# Shaping a minibinder against a Pseudonocardia antitoxin

A lone tyrosine near the C-terminus is the only aromatic residue in this site on a Pseudonocardia antitoxin. Around it lies a mostly helical surface of aliphatic side chains, arginines and acidic residues.

The target sequence: MFGYASGVWVPEVLSFREFRTALAATLKRVQEPEAEPVFVGAHRKPEAVVMSVARYEQLIGAAQRRADVDEALASVRAEGLEPSAEGLALLDGVAAGSVSTGEARERVLARYRR

The starting design, a 94-residue minibinder: KKLKKILKKLEKKEAKALQSVEAKLKKKYKNKKPGEIKVEVDGKEFVVPVKANKLNKKNVKKIKKQLMKLIEIYFILKVDAVIEADEEEEEEEE

The binder meets the target mainly through its second helix, while its first helix rests against that tyrosine, Y112. Each step makes substitutions in the incumbent, the best design so far, and is compared with it. All structures and outcomes here are computed, and none has been tested by experiment.

1. What does E84Q do? The binder's E84 lies against target S84 and forms a salt bridge with target R111. The substitution is predicted to be neutral, and the incumbent stays. Glutamine keeps the serine contact and hydrogen-bonds to the arginine, so the charge appears dispensable.

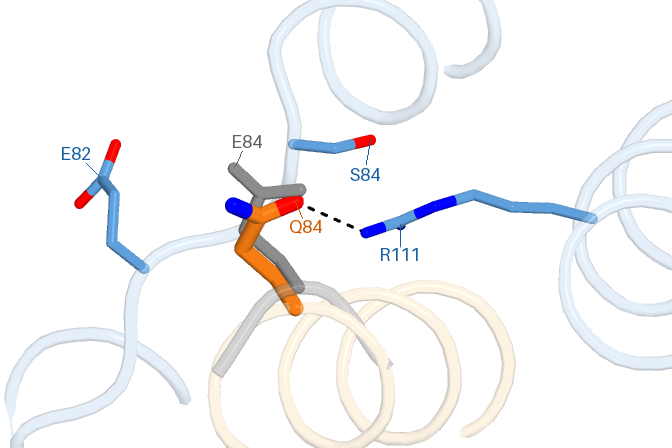
E84Q beside target E82, S84 and R111, with the old side chain gray, the new one orange and the target's residues blue. Dashes in these pictures mark polar contacts in a single prediction; some don't hold up in repeat predictions, and the text doesn't count them.

2. How does E72W fare? The binder's E72, on the second helix, hydrogen-bonds to target T101 and pairs with target R105. Tryptophan is predicted to be deleterious and is dropped. It covers the target's T101, G102 and R105, but that packing probably cannot replace the lost polar interactions.

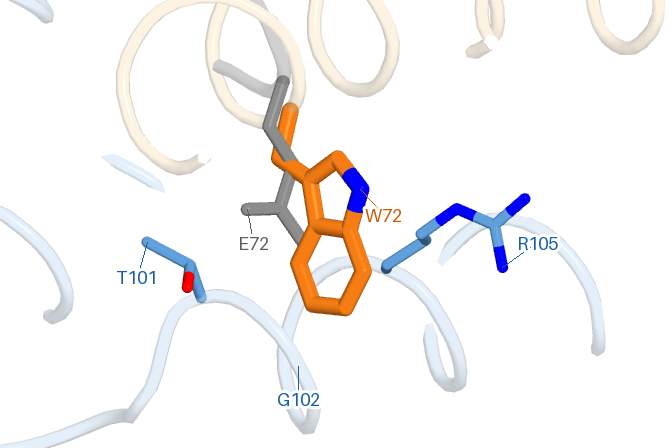
E72W with target T101, G102 and R105.

3. What about K69T with E84N? The binder's K69 grazes target D68 and T101, and its E84 pairs with target R111. The prediction is neutral, so neither is kept. Threonine still brushes target D68, while asparagine gives up the arginine for a hydrogen bond to the backbone of target E82, perhaps an even trade.

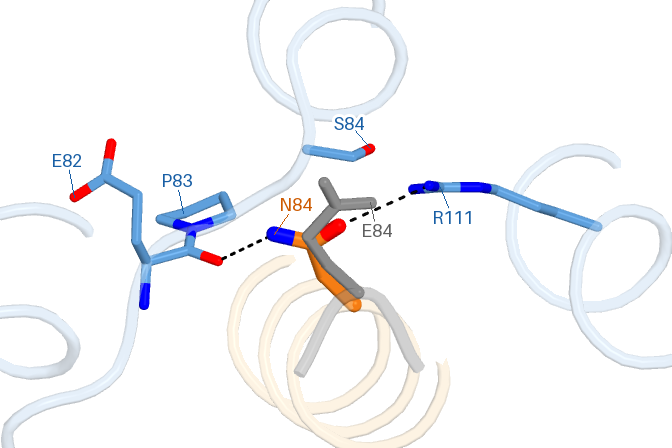
E84N with target E82, P83, S84 and R111.

4. What happens with K69H and I76V? Binder K69 is only lightly engaged, whereas binder I76 sits against the target's T101, A104 and R105. Together they are predicted to be neutral, leaving the incumbent in place. Valine keeps the latter two contacts, and histidine settles against target R65 and T101, possibly making up for the smaller side chain.

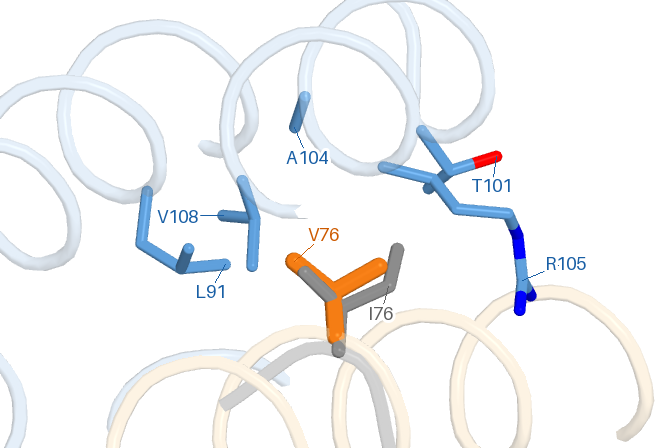
I76V among target L91, T101, A104, R105 and V108.

5. Where do L77K and K78W lead? The binder's L77 nestles among target A72, L73, P83 and L91, and its K78 touches target L81 and pairs with target E79. This step is predicted to be strongly deleterious and is discarded. The model cannot place the binder reliably. Burying a charge and losing a salt bridge are both plausible causes.

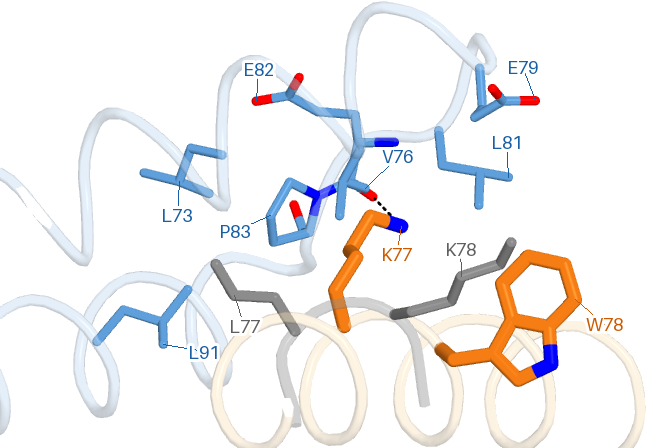
L77K and K78W with target L73, V76, E79, L81, P83 and L91.

6. What comes of E14D with A81L? E14, on the binder's first helix, forms a salt bridge with target R105, while binder A81 fits against target L81 and P83. The predicted effect is strongly deleterious, and both are dropped. Aspartate finds no lasting partner, and leucine loses the proline contact. Too little reach or too much bulk could be responsible.

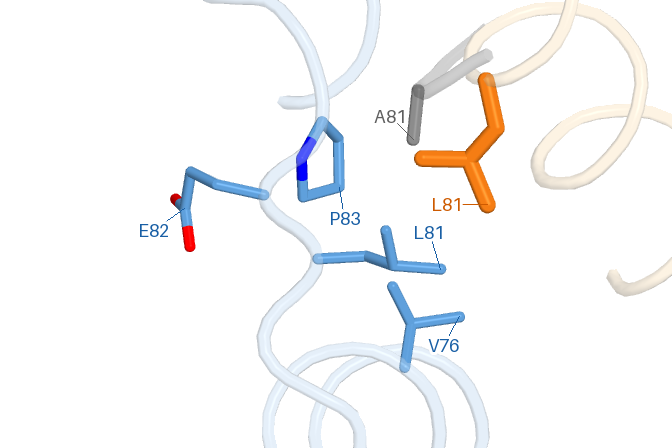
A81L beside target V76, L81, E82 and P83.

7. How do Q66F and I83F compare with the incumbent? Binder Q66 hydrogen-bonds to target Q64, and binder I83 leans on target R111 and Y112. The pair is predicted to be strongly deleterious and goes no further. Both phenylalanines keep their predecessors' neighbours, though the hydrogen bond disappears. These contacts hardly explain so large a decline.

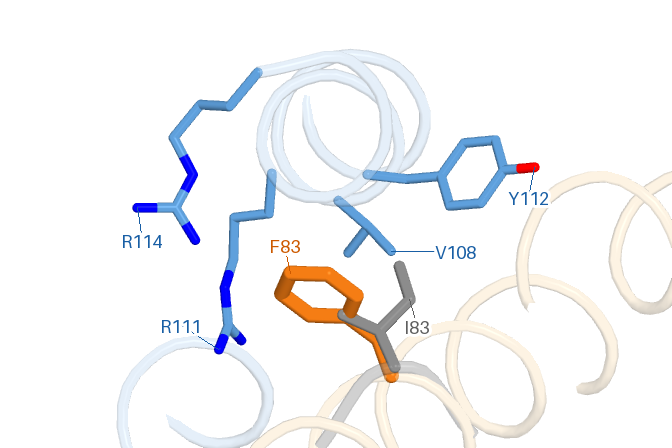
I83F with target V108, R111, Y112 and R114.

8. What does I76L change? The binder's isoleucine rests on target T101, A104 and R105. Its isomer is predicted to be deleterious, so isoleucine stays. Leucine trades target T101 for V108, while binder V79 loses its contact with that valine and binder E72 loses its salt bridge. Since valine was tolerated in step 4, this spot may prefer a side chain branched close to the backbone.

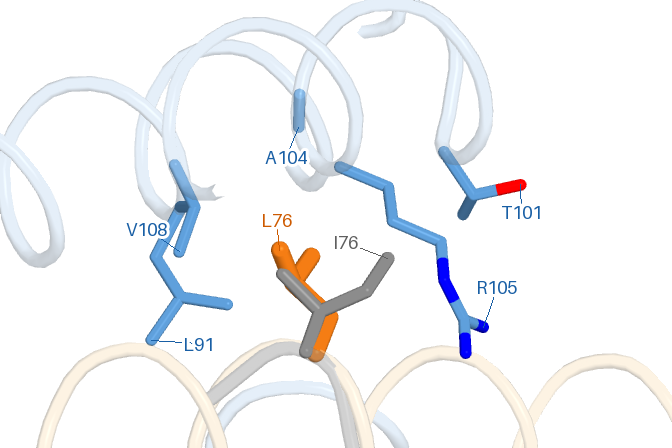
I76L among target L91, T101, A104, R105 and V108.

9. And L77W? Binder L77 occupies the hydrophobic pocket formed by target A72, L73, P83 and L91. The substitution is predicted to be deleterious and is set aside. Tryptophan keeps those contacts and adds target V69, V76 and L88, while binder F46 loses touch with target E71. The ring may be too large to sit comfortably, however much it touches.

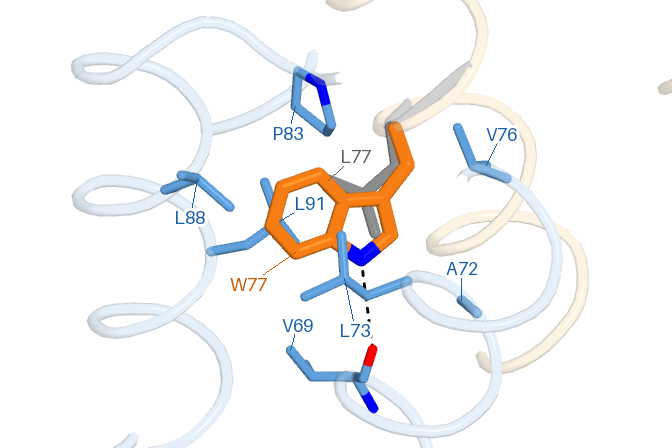
L77W among target V69, A72, L73, V76, P83, L88 and L91.

10. What if E72W comes with Y74L? Binder E72 engages target T101 and R105, while binder Y74 lies across target S75 and V76 and hydrogen-bonds to target E79. The combination is predicted to be strongly deleterious and is rejected. Tryptophan sits as before, and leucine reaches only target A72. The decline exceeds that of E72W alone, suggesting that the tyrosine's ring or hydroxyl matters.

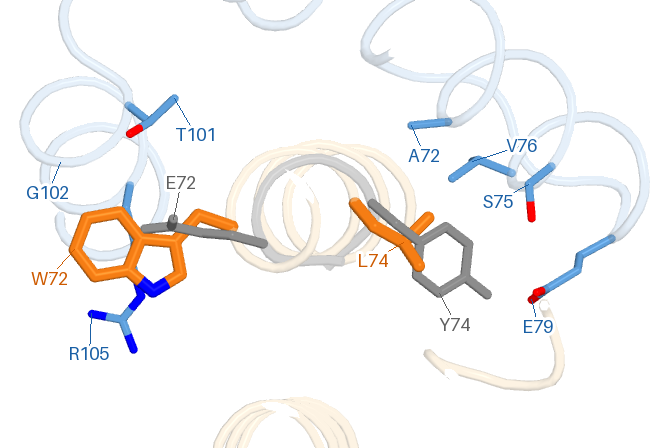
E72W and Y74L with target A72, S75, V76, E79, T101, G102 and R105.

11. What follows from L7Q and E72Q? L7, on the binder's first helix, contacts target Y112, and binder E72 bonds to target T101 and R105. The pair is predicted to be deleterious and is not kept. Binder Q7 shifts to target L109, and binder Q72 retains only the threonine hydrogen bond. Either loss could matter, although the same salt bridge vanished in steps 3 and 4 without a net predicted cost.

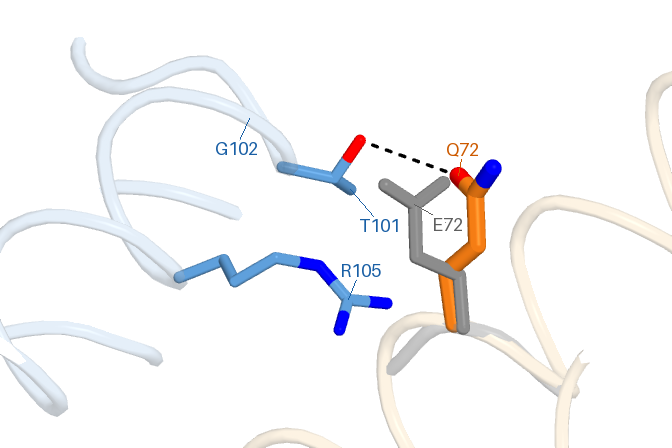
E72Q with target T101, G102 and R105.

12. How do K78R and I83V turn out? Binder K78 lies along target E79 and L81, pairing with the glutamate, and binder I83 meets target R111 and Y112. The outcome is predicted to be strongly deleterious, so the incumbent stands. Arginine preserves the salt bridge without the packing, and valine only skims its neighbours. Looser contact at either position is a likely cause.

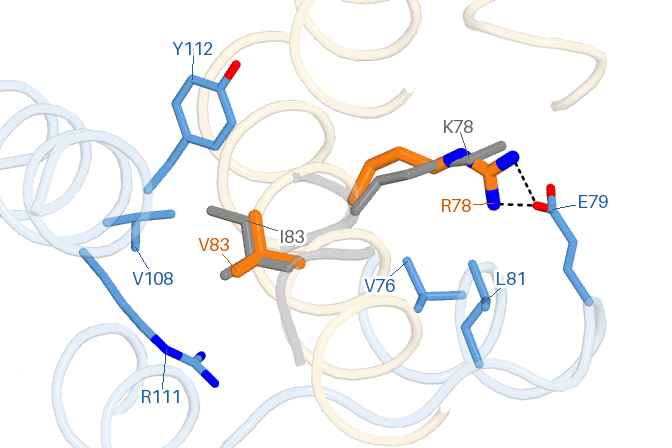
K78R and I83V with target V76, E79, L81, V108, R111 and Y112.

13. What is the effect of F75V? The binder's F75, on the second helix, makes no consistent contact with the target. Valine is predicted to be beneficial, and this design becomes the incumbent. The new side chain just brushes target R105, while binder K44 gains a hydrogen bond to target S75 and binder F46 leaves target E71. Removing the ring may let the binder settle differently, but the local contacts explain little.

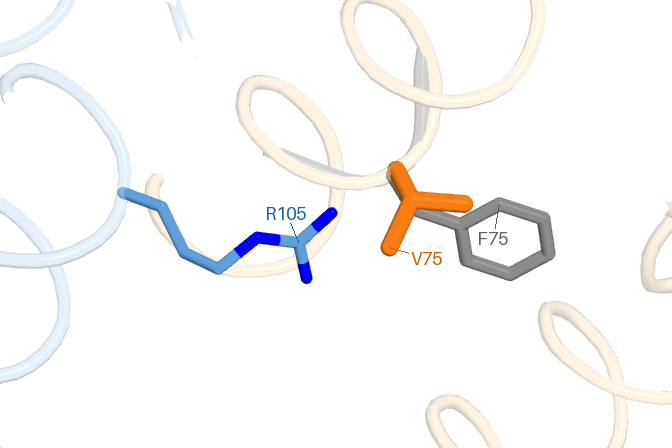
F75V near target R105.

14. What does K4E do? K4, on the binder's first helix, touches target Y112 only lightly. Reversing its charge is predicted to be neutral, and lysine is retained. Glutamate makes the same glancing contact, so this peripheral position seems indifferent to the sign of its charge.

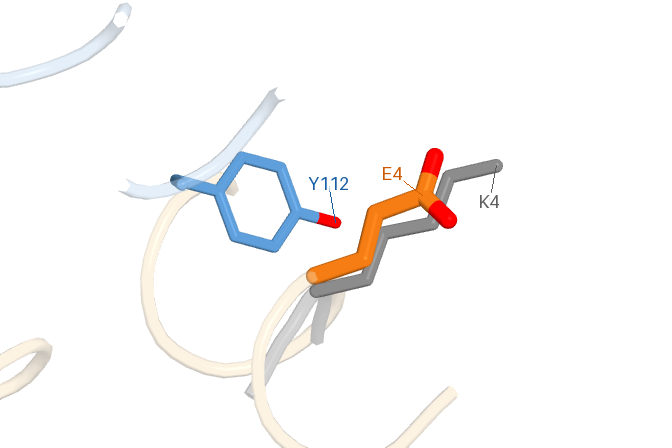
K4E beside target Y112.

15. How about V82L? Binder V82, on the second helix, grazes target L81. The step is predicted to be neutral and is not carried forward. Leucine sits more fully against the target's leucine, but extra packing at this edge apparently adds little.

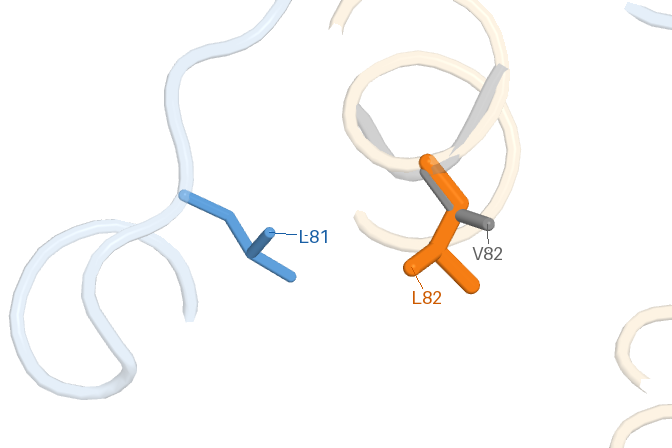
V82L beside target L81.

16. What do L70A and E84Q do together? Binder L70 presses against target D68 and E71, and binder E84 pairs with target R111. They are predicted to be beneficial, and both join the incumbent. Alanine touches only the aspartate, glutamine hydrogen-bonds to the arginine, and binder L77 gains contact with target V76. Trimming a greasy side chain beside acidic residues may help the helix seat. E84Q was neutral in step 1, which points toward L70A, but that was before F75V, and L70A is never tested alone.

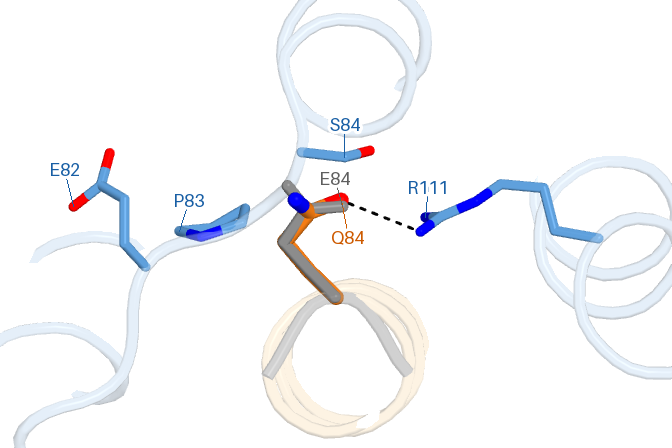
E84Q with target E82, P83, S84 and R111.

The best design carries L70A, F75V and E84Q. It is predicted to be far better than the start, and its interface is modelled with confidence.

Its sequence: KKLKKILKKLEKKEAKALQSVEAKLKKKYKNKKPGEIKVEVDGKEFVVPVKANKLNKKNVKKIKKQLMKAIEIYVILKVDAVIQADEEEEEEEE

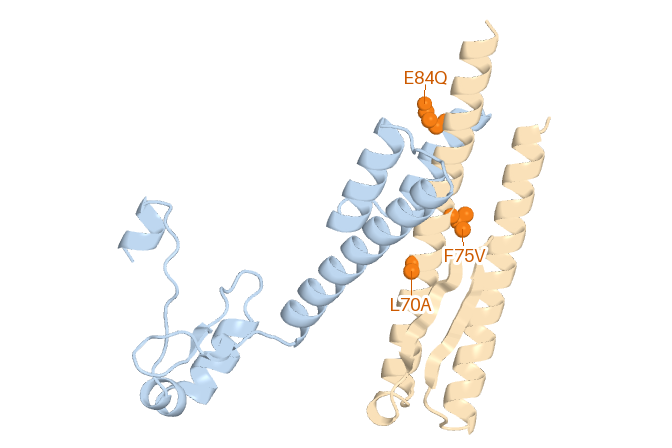
The final complex, with the target pale blue, the binder pale orange and side chains that differ from the start as orange spheres.

What does this target want? The predictions favor a helix with closely fitted aliphatic side chains: leucine at binder position 77 in the pocket around target L73, P83 and L91, and isoleucine, or perhaps valine, at 76 against target A104 and R105. They also favor polar partners alongside, with binder Y74 reaching target E79 and binder E72 reaching target T101.

The binder's L7, E14, Q66, K78, A81 and I83 look worth keeping, though each was changed only in combination. Its D80, never varied, bonds to target S84 and R111. Smaller side chains are favored at binder position 75 and probably 70, while 84 accepts an acid or an amide.

The predictions argue against tryptophan at binder positions 72 and 77, leucine at 76 and, less certainly, a buried charge at 77. On this surface, fit appears to count for more than added bulk.